# Redesigning an antibody Fv against a PTS subunit IIB

The target is subunit IIB of a Brachyspira phosphotransferase system (PTS) sugar transporter, or possibly one domain of it.

Target sequence: MKKILVVCRTGMGTSMLLKIKVEQIISSLNLDAEVYHDVTSAISVYNDIDILITMKDLADEFKGKFPIVIGVASINKEEIKSKILEALK

The binder is an antibody Fv with a heavy chain (HC) and a light chain (LC), each numbered sequentially.

Starting sequences: VH: EVQLQQPGPVLVKPGASVRMSCKASGYTFTSSDINWVKQSHGKSLEWIGIINPKYGTTKYNQKFKGKATLTVDTSSSTAYMELNSLTSEDSAVYYCTRYEFNVKTNILIQYWGQGTSVTVSS VL: DVVLTQTPLSLPVNIGDQASISCKSTKSLLDDDGDLFLDWYLQKPGQSPQLLIYLDSNRASGVPDRFSGSGSGTDFTLKISRVEAEDLGVYYCFQMSETATFGSGTKLEIK

Here is the predicted structure of the unmutated complex.
């Protein structure tokens, strides 16, 4: 089971929205994953995450801190799905 | 059968603190957030804050920063909210609630506790 | 923060009437996929709030089809096609985009 953390710089509701979209994508791809969400300031407490998904402007700050780091330009479901598929190659 | 169990009414004095519980059952406690909501008598609902029970991370409505403190005890599957420095303005019903998104049915489900009535009186 | 303003605050109706409740947001709740992140709740007297509509137009489990939601970014409407006695109570809109906020509430009551 993969563990996915979704973070946004602001708004717990915005990260919740992104989490819902990621859960829909995981279901559509038939992947075995658990999805979490939080604000950026909480990211340092997470130590068992396989994939971090965040906005593109933040993604470079977290490279090397998680096995896979995905930066997205928007909360668009097709962009996020494409980047998840590319990262899991 | 998901349940969020909250205690019955409490009467407290001004200036005191109160800690109320929200005991979860019927699901994995650490799998979803717990939200807290205030409803003053004759007034609208106000979101207080949210806690992630797995990591203990919190976010508060700015109005309730310094007033409310959210914690969890994962060993008992219980979320807590503490209100400090109580005044008559804090007299309200306080709910805990959680969201669940079912990817199979594509339905968002929300579960509410029955609410804890807090009365602050001299 | 996002402010949700409901109108009317009180809506007296007869059983069988159509009812319409407005919720206006200070910020667009439309996302990049075209989803509208606004929910509707009903709180019947003496009960916890219950979810009626989520994501603007989706009925929650067990909600009759006389309830419908619609919206366009900042303007949202909940309609009840034929009010029944069990529909009485206070209706709230709710959003959770940046923070979580409730609307001011609309009390549906019998004339």
């Amino acid at each position: 089971m993969k563990k996915i953390l979704v973070v946004c710089r602001t708004g717990m509701g915005t990260s919740m929205l992104l989490k819902i979209k990621v859960e829909q994508i995981i279901s559509s791809l038939n992947l075995d994953a658990e999805v979490y969400h939080d604000v950026t300031s909480a990211i340092s407490v997470y130590n068992d995450i396989d994939i971090l998904i965040t906005m593109k402007d933040l993604a470079d700050e977290f490279k090397g801190k998680f096995p896979i780091v995905i930066g997205v330009a928007s909360i668009n479901k097709e962009e996020i799905k494409s980047k998840i598929l590319e990262a899991l190659k | 059968e998901v349940q969020l169990q909250q205690p019955g009414p409490v009467l407290v004095k001004p200036g005191a603190s109160v800690r109320m519980s929200c005991k979860a059952s019927g699901y994995t406690f650490t799998s979803s957030d717990i939200n807290w909501v205030k409803q003053s008598h004759g007034k609208s609902l106000e979101w207080i804050g949210i806690i992630n029970p797995k990591y203990g991370t919190t976010k508060y409505n700015q109005k309730f920063k310094g007033k409310a403190t959210l914690t969890v005890d994962t060993s008992s599957s219980t979320a807590y909210m503490e209100l400090n420095s109580l005044t008559s303005e804090d007299s309200a019903v306080y709910y805990c609630t959680r969201y669940e998104f079912n990817v199979k049915t594509n339905i968002l489900i929300q579960y509410w506790g029955q609410g804890t009535s807090v009365t602050v009186s001299s | 923060d996002v402010v949700l303003t409901q109108t009317p605050l009180s809506l007296p109706v007869n059983i069988g009437d159509q009812a319409s409740i407005s919720c206006k947001s200070t910020k667009s709740l439309l996302d990049d996929d075209g989803d509208l992140f606004l929910d509707w709740y009903l709180q019947k007297p003496g009960q916890s709030p219950q979810l009626l509509i989520y994501l603007d137009s989706n009925r929650a489990s067990g909600v009759p089809d006389r309830f419908s939601g619609s919206g366009s970014g900042t303007d949202f409407t909940l309609k009840i096609s034929r009010v029944e006695a069990e529909d009485l109570g206070v209706y709230y809109c709710f959003q959770m985009s940046e923070t979580a906020t409730f609307g001011s509430g609309t009390k549906l009551e019998i004339k």

The site spans a target helix running from M12 to S27, a strand bearing E34, Y36, H37 and D38, and nearby residues including Y46, D48 and I75. Each design mutates the current lead, the best design so far, and is compared with it. All structures and binding effects are computed estimates that await experimental testing.

## Design 1: HC N52L

Under HC N52L, the interface is predicted to become stronger. In CDR-H2, asparagine hydrogen-bonds to target Y46, whereas leucine rests against target H37 and D38. Added nonpolar contact with the strand may outweigh the lost bond. This becomes the current lead.

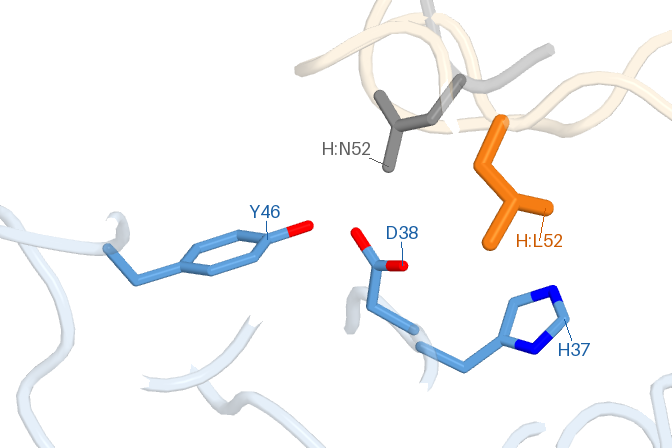
HC N52L near target H37, D38 and Y46, with the old side chain gray, the new one orange and target residues blue. In every panel, a dashed line is a polar contact in that particular model; the text follows the consensus of the predictions, so the two can differ.

## Design 2: HC S31R/K54R, LC S97Y

With HC S31R/K54R and LC S97Y, affinity will probably stay put. HC R31 adds a salt bridge to target E34, and HC R54 adds one to target D48 but lies near the like-charged target K3. In CDR-L3, LC Y97 gives up serine's backbone hydrogen bond to target G13 and only grazes the surface. Gains and losses may cancel, and the lead stands.

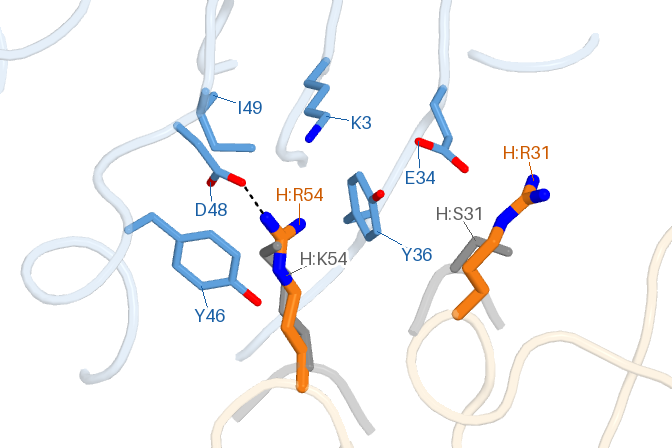
HC S31R/K54R near target K3, E34, Y36 and D48.

## Design 3: HC Y55W

Engagement by the HC Y55W variant is predicted to persist unchanged. The CDR-H2 tyrosine touches target V45 and Y46 and hydrogen-bonds to the V45 backbone, while tryptophan keeps only the V45 contact. The contacts do not explain why this costs nothing. Tyrosine stays.

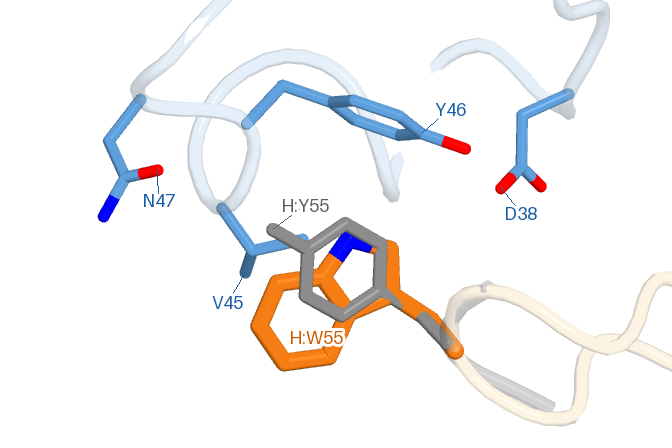
HC Y55W near target V45 and Y46.

## Design 4: HC S31R/L52Q/K54R

With HC S31R/L52Q/K54R in place, the binder is expected to bind better. The arginines again pair with target E34 and D48. HC Q52 lies against target Y36, leaving leucine's partners H37 and D38, and HC Y55 gains contact with Y36 and a hydrogen bond to D48.

The same arginines bring no net gain in design 2, so either glutamine helps here or LC Y97 hinders there. All three mutations enter the lead.

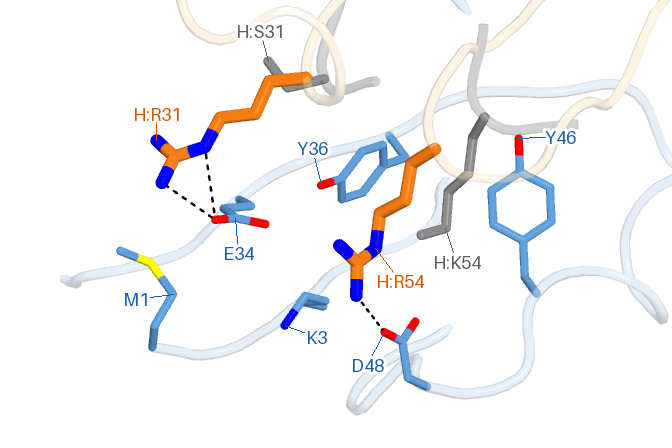
HC S31R/K54R near target K3, E34, Y36 and D48.

## Design 5: HC Y55W

Under HC Y55W in this new background, the modelled interface becomes weaker. Tryptophan reaches target L5 and I49 but loses tyrosine's hydrogen bond to target D48, and neighboring HC Q52 and T57 also lose interactions. The lead used in design 3 lacks that D48 bond, which may explain why the same swap is tolerated there. The lead keeps tyrosine.

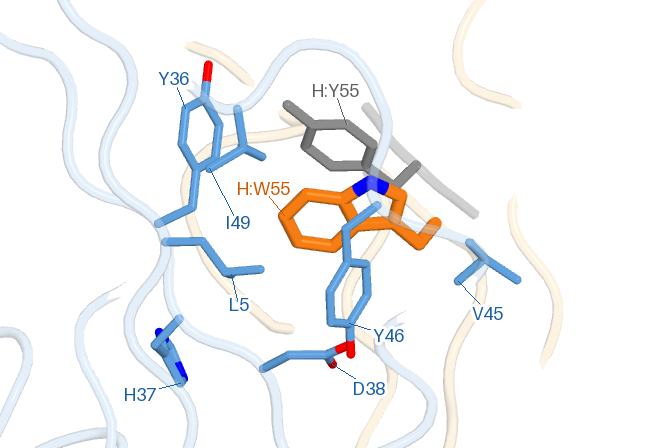
HC Y55W near target L5, Y36, V45, Y46 and I49.

## Design 6: HC T30E/F101M, LC D32N

With HC T30E/F101M and LC D32N, affinity will probably decrease. HC position 30 only brushes target Y36 either way. In CDR-H3, methionine keeps phenylalanine's contact with target Q24 but trades I20 for E23, while LC N32 loses aspartate's contact with target S74. Poorer cover of hydrophobic I20 is one possible cause, and none of the mutations is kept.

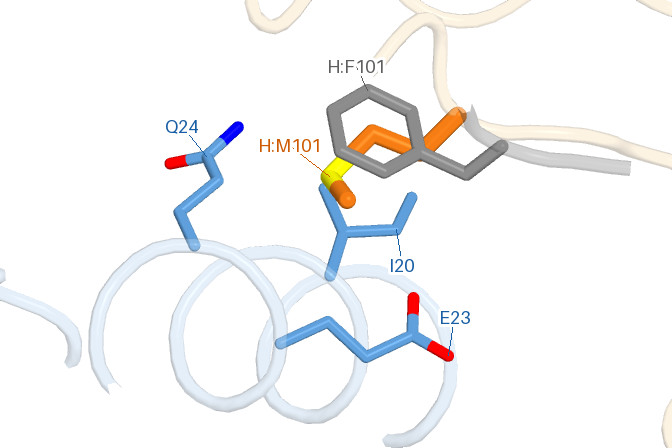
HC F101M near target I20, E23 and Q24.

## Design 7: LC S97L

The LC S97L variant is predicted to engage the target about as well as the lead. Serine's backbone hydrogen-bonds to target M12, and leucine's bonds to target T14 instead. Bonding through the main chain may make this swap easy to tolerate. The lead is unchanged.

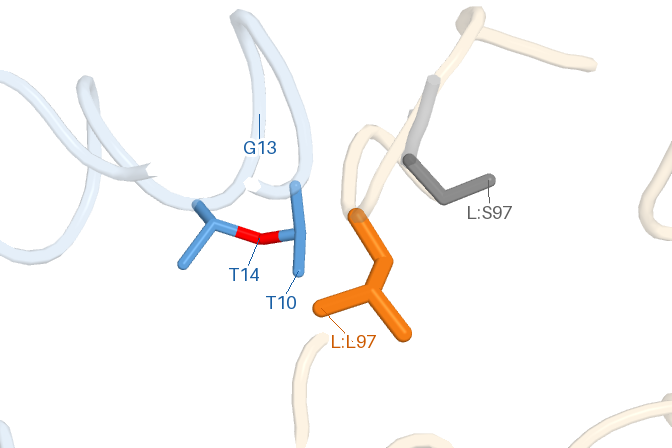
LC S97L near target T10, G13 and T14.

## Design 8: LC F37K

With LC F37K in place, the binder is expected to bind worse. This CDR-L1 phenylalanine sits against target G13, whereas lysine hydrogen-bonds to target T14 and touches L17. The new bond may not repay the cost of placing a charge against an uncharged stretch of helix. Phenylalanine stays.

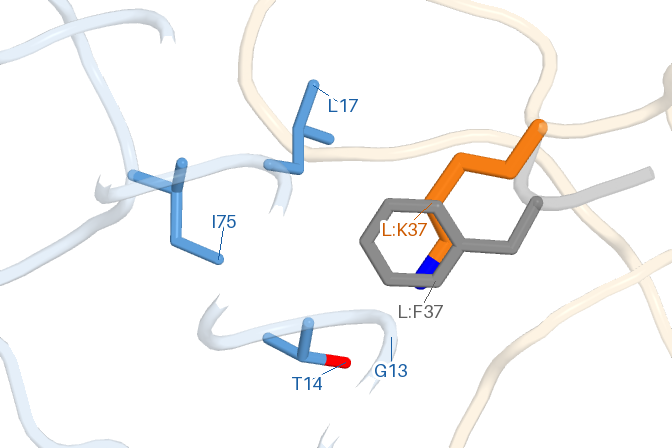
LC F37K near target G13, T14 and L17.

## Design 9: HC T30I/Y99G, LC D33T

Under HC T30I/Y99G and LC D33T, the interface is predicted to weaken. HC position 30 remains peripheral, but glycine in CDR-H3 removes the ring that contacts target M16. LC T33 touches target I75 in place of aspartate's salt bridge to K21 and hydrogen bond to N76. Either loss could matter, and the set is dropped.

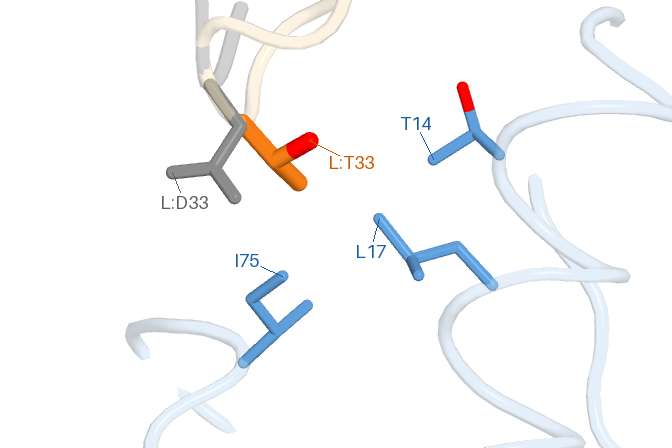
LC D33T near target T14, L17 and I75, with the old binder laid onto the new pose.

## Design 10: LC D31F/D35Y/F37I

With LC D31F/D35Y/F37I, affinity will probably increase. LC Y35 replaces a salt bridge to target K21 with a hydrogen bond and lies along target L17, K21 and I75. LC F31 shifts from L17 and I75 to target T14, and LC I37 from G13 to T14. LC D33 also loses its K21 salt bridge.

Nonpolar side chains seem to suit this patch better than clustered aspartates, which are costly to strip of water. No single mutation can be credited, and all three join the lead.

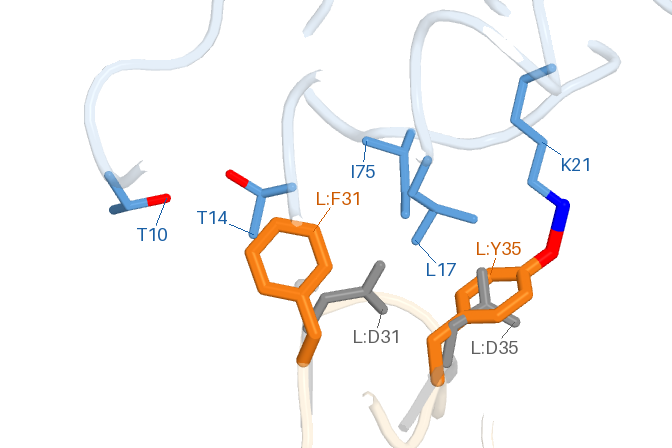
LC D31F/D35Y near target T14, L17, K21 and I75.

## Design 11: HC Y99N, LC F31L/L55R

Engagement by the variant carrying HC Y99N and LC F31L/L55R is predicted to wane. HC N99 scarcely reaches target M16, and LC L31 loosens the contact with target T14. In CDR-L2, LC R55 lies closer against target L17 than leucine does, but brings a charge to a hydrophobic residue. Losing the aromatic rings may also hurt. The lead stands.

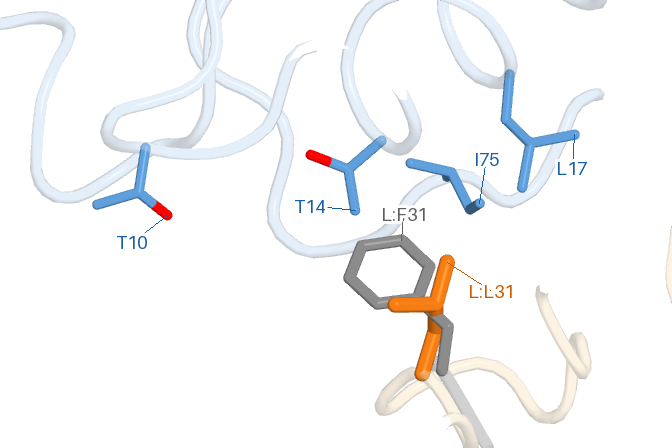
LC F31L near target T14, L17 and I75.

## Design 12: HC R31W/I50L, LC M96L

With HC R31W/I50L and LC M96L in place, the binder is expected to bind about the same. Tryptophan keeps contact with target E34 without the salt bridge, and both leucines preserve contact with target M12. Tryptophan's broad face, or a new salt bridge from HC K59 to target D38, may compensate. Nothing is carried forward.

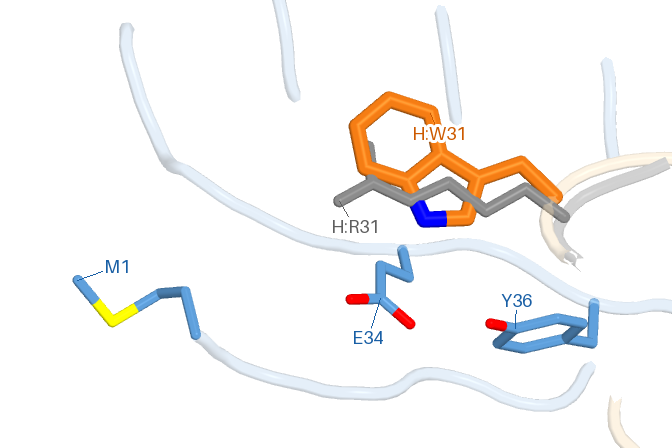
HC R31W near target M1, E34 and Y36.

## Design 13: HC T30A/Y55F, LC D33E

Under HC T30A/Y55F and LC D33E, the computed interface becomes weaker. HC A30 stays at the margin, and LC E33 loses aspartate's hydrogen bonds to the backbone of target I75 and N76. HC F55 lacks the hydroxyl that bonds to target D48, and it leaves Y36. This echoes design 5, although the hydroxyl's role is not isolated. The lead is retained.

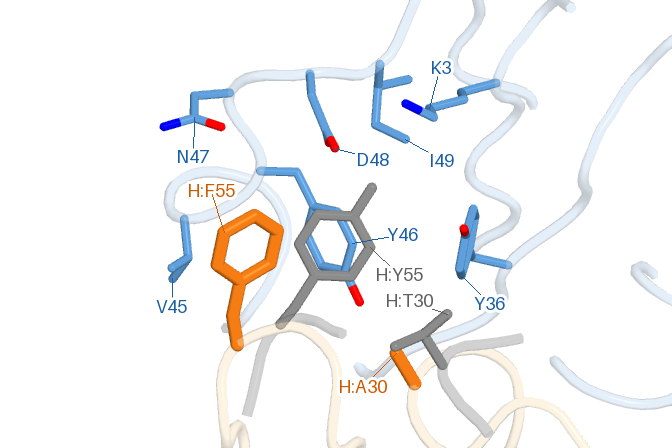
HC T30A/Y55F near target Y36, V45, Y46 and D48.

## Design 14: HC R31T/Q52N/V103I

With HC R31T/Q52N/V103I, affinity will probably decrease sharply. Threonine loses the salt bridge to target E34, and asparagine leaves target Y36 to bond with Y46, which HC T57 no longer contacts. In CDR-H3, HC I103 keeps target S27 but loses E23. The result fits design 1 in suggesting that asparagine suits position 52 poorly. The set is discarded.

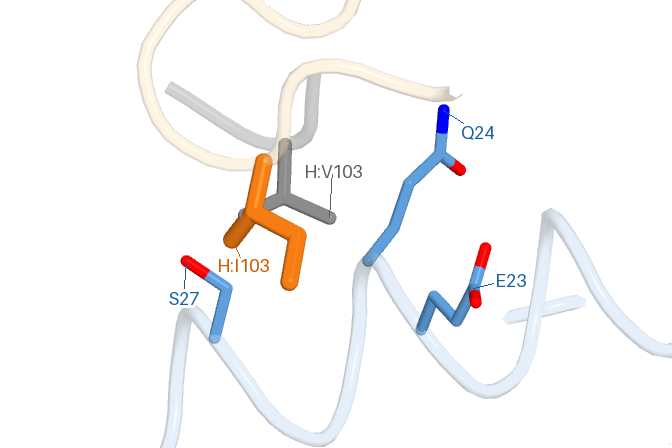
HC V103I near target E23, Q24 and S27.

## Design 15: HC R31S/V103I, LC A100P

Engagement by the variant with HC R31S/V103I and LC A100P is predicted to wane. Serine only skims target E34, and isoleucine again loses target E23. LC P100 gains a contact with target M12, apparently too little to compensate. As in design 14, a small residue at HC 31 accompanies V103I, so their effects cannot be separated. The lead stands.

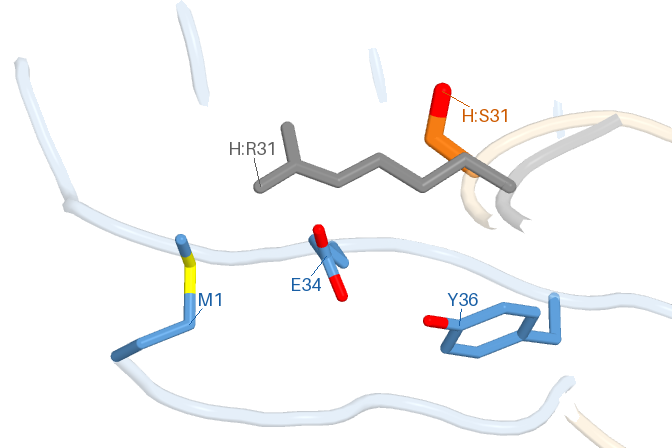
HC R31S near target M1, E34 and Y36.

## Design 16: HC Y55R/K59L, LC F31L

With HC Y55R/K59L and LC F31L in place, the binder is expected to bind far worse. Of tyrosine's partners, HC R55 keeps only target Y46, forming no salt bridge with D48. HC L59 draws back from target M12 and LC L31 from T14, and the HC R31 salt bridge disappears. The damage may be cumulative, and nothing is kept.

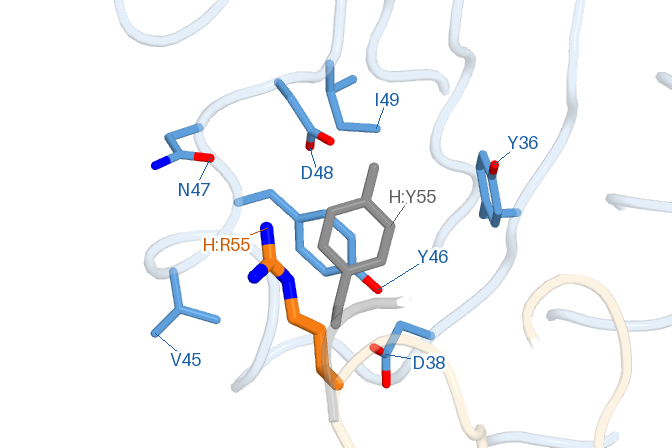
HC Y55R near target Y36, V45, Y46 and D48.

## Design 17: LC D56N/M96S/S97L

Under LC D56N/M96S/S97L, the interface is predicted to become stronger. LC position 56 makes no stable contact before or after. LC S96 exchanges methionine's contacts with target M12 and G13 for a backbone hydrogen bond to G13, and LC L97 turns a glancing contact into a backbone bond to target G11.

S97L alone is neutral in an earlier lead, so the gain may depend on its partners or the changed background. All three mutations are kept.

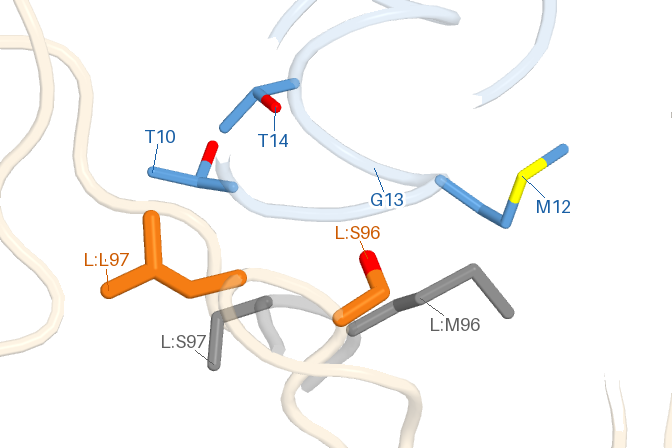
LC M96S/S97L near target T10, M12, G13 and T14.

## The resulting Fv

Design 17 is the best overall, with a confidently modelled interface and predicted binding far better than the start. It carries HC S31R/N52Q/K54R and LC D31F/D35Y/F37I/D56N/M96S/S97L.

Final sequences: VH: EVQLQQPGPVLVKPGASVRMSCKASGYTFTRSDINWVKQSHGKSLEWIGIIQPRYGTTKYNQKFKGKATLTVDTSSSTAYMELNSLTSEDSAVYYCTRYEFNVKTNILIQYWGQGTSVTVSS VL: DVVLTQTPLSLPVNIGDQASISCKSTKSLLFDDGYLILDWYLQKPGQSPQLLIYLNSNRASGVPDRFSGSGSGTDFTLKISRVEAEDLGVYYCFQSLETATFGSGTKLEIK

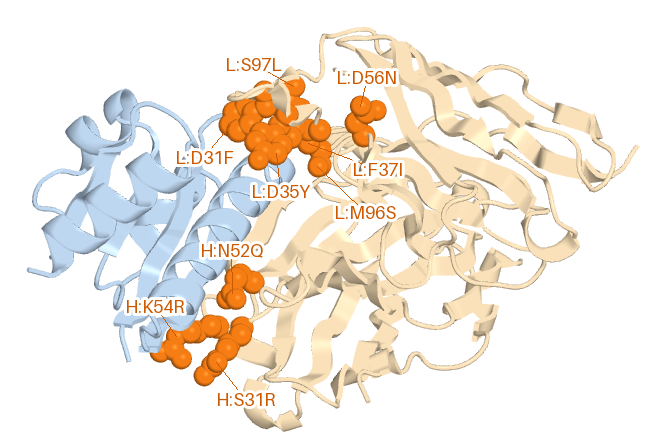
The final complex, with the target pale blue, the binder pale orange and side chains that differ from the start as orange spheres.

## What this target wants from a binder

Around target Y36, Y46 and D48, the predictions favor tyrosine at HC 55, able to offer both a ring and a hydroxyl, with glutamine at HC 52 and arginine at HC 54. Facing target E34, they favor a large residue at HC 31, either arginine or possibly tryptophan.

Along the helix, they favor aromatic and nonpolar cover: HC Y99 at target M16, HC F101 at I20, HC V103 at E23 and S27, and LC F31, Y35 and I37 around T14, L17 and I75. Salt bridges to target K21 appear dispensable. At target G11 and G13, they favor main-chain hydrogen bonds from LC S96 and L97.

The predictions argue most directly against lysine at LC 37, asparagine at HC 52, and tryptophan at HC 55 once tyrosine bonds to D48. Small residues at HC 31 and loss of the rings at HC 99, HC 101 or LC 31 also look unfavorable, though that evidence comes only from combined mutations.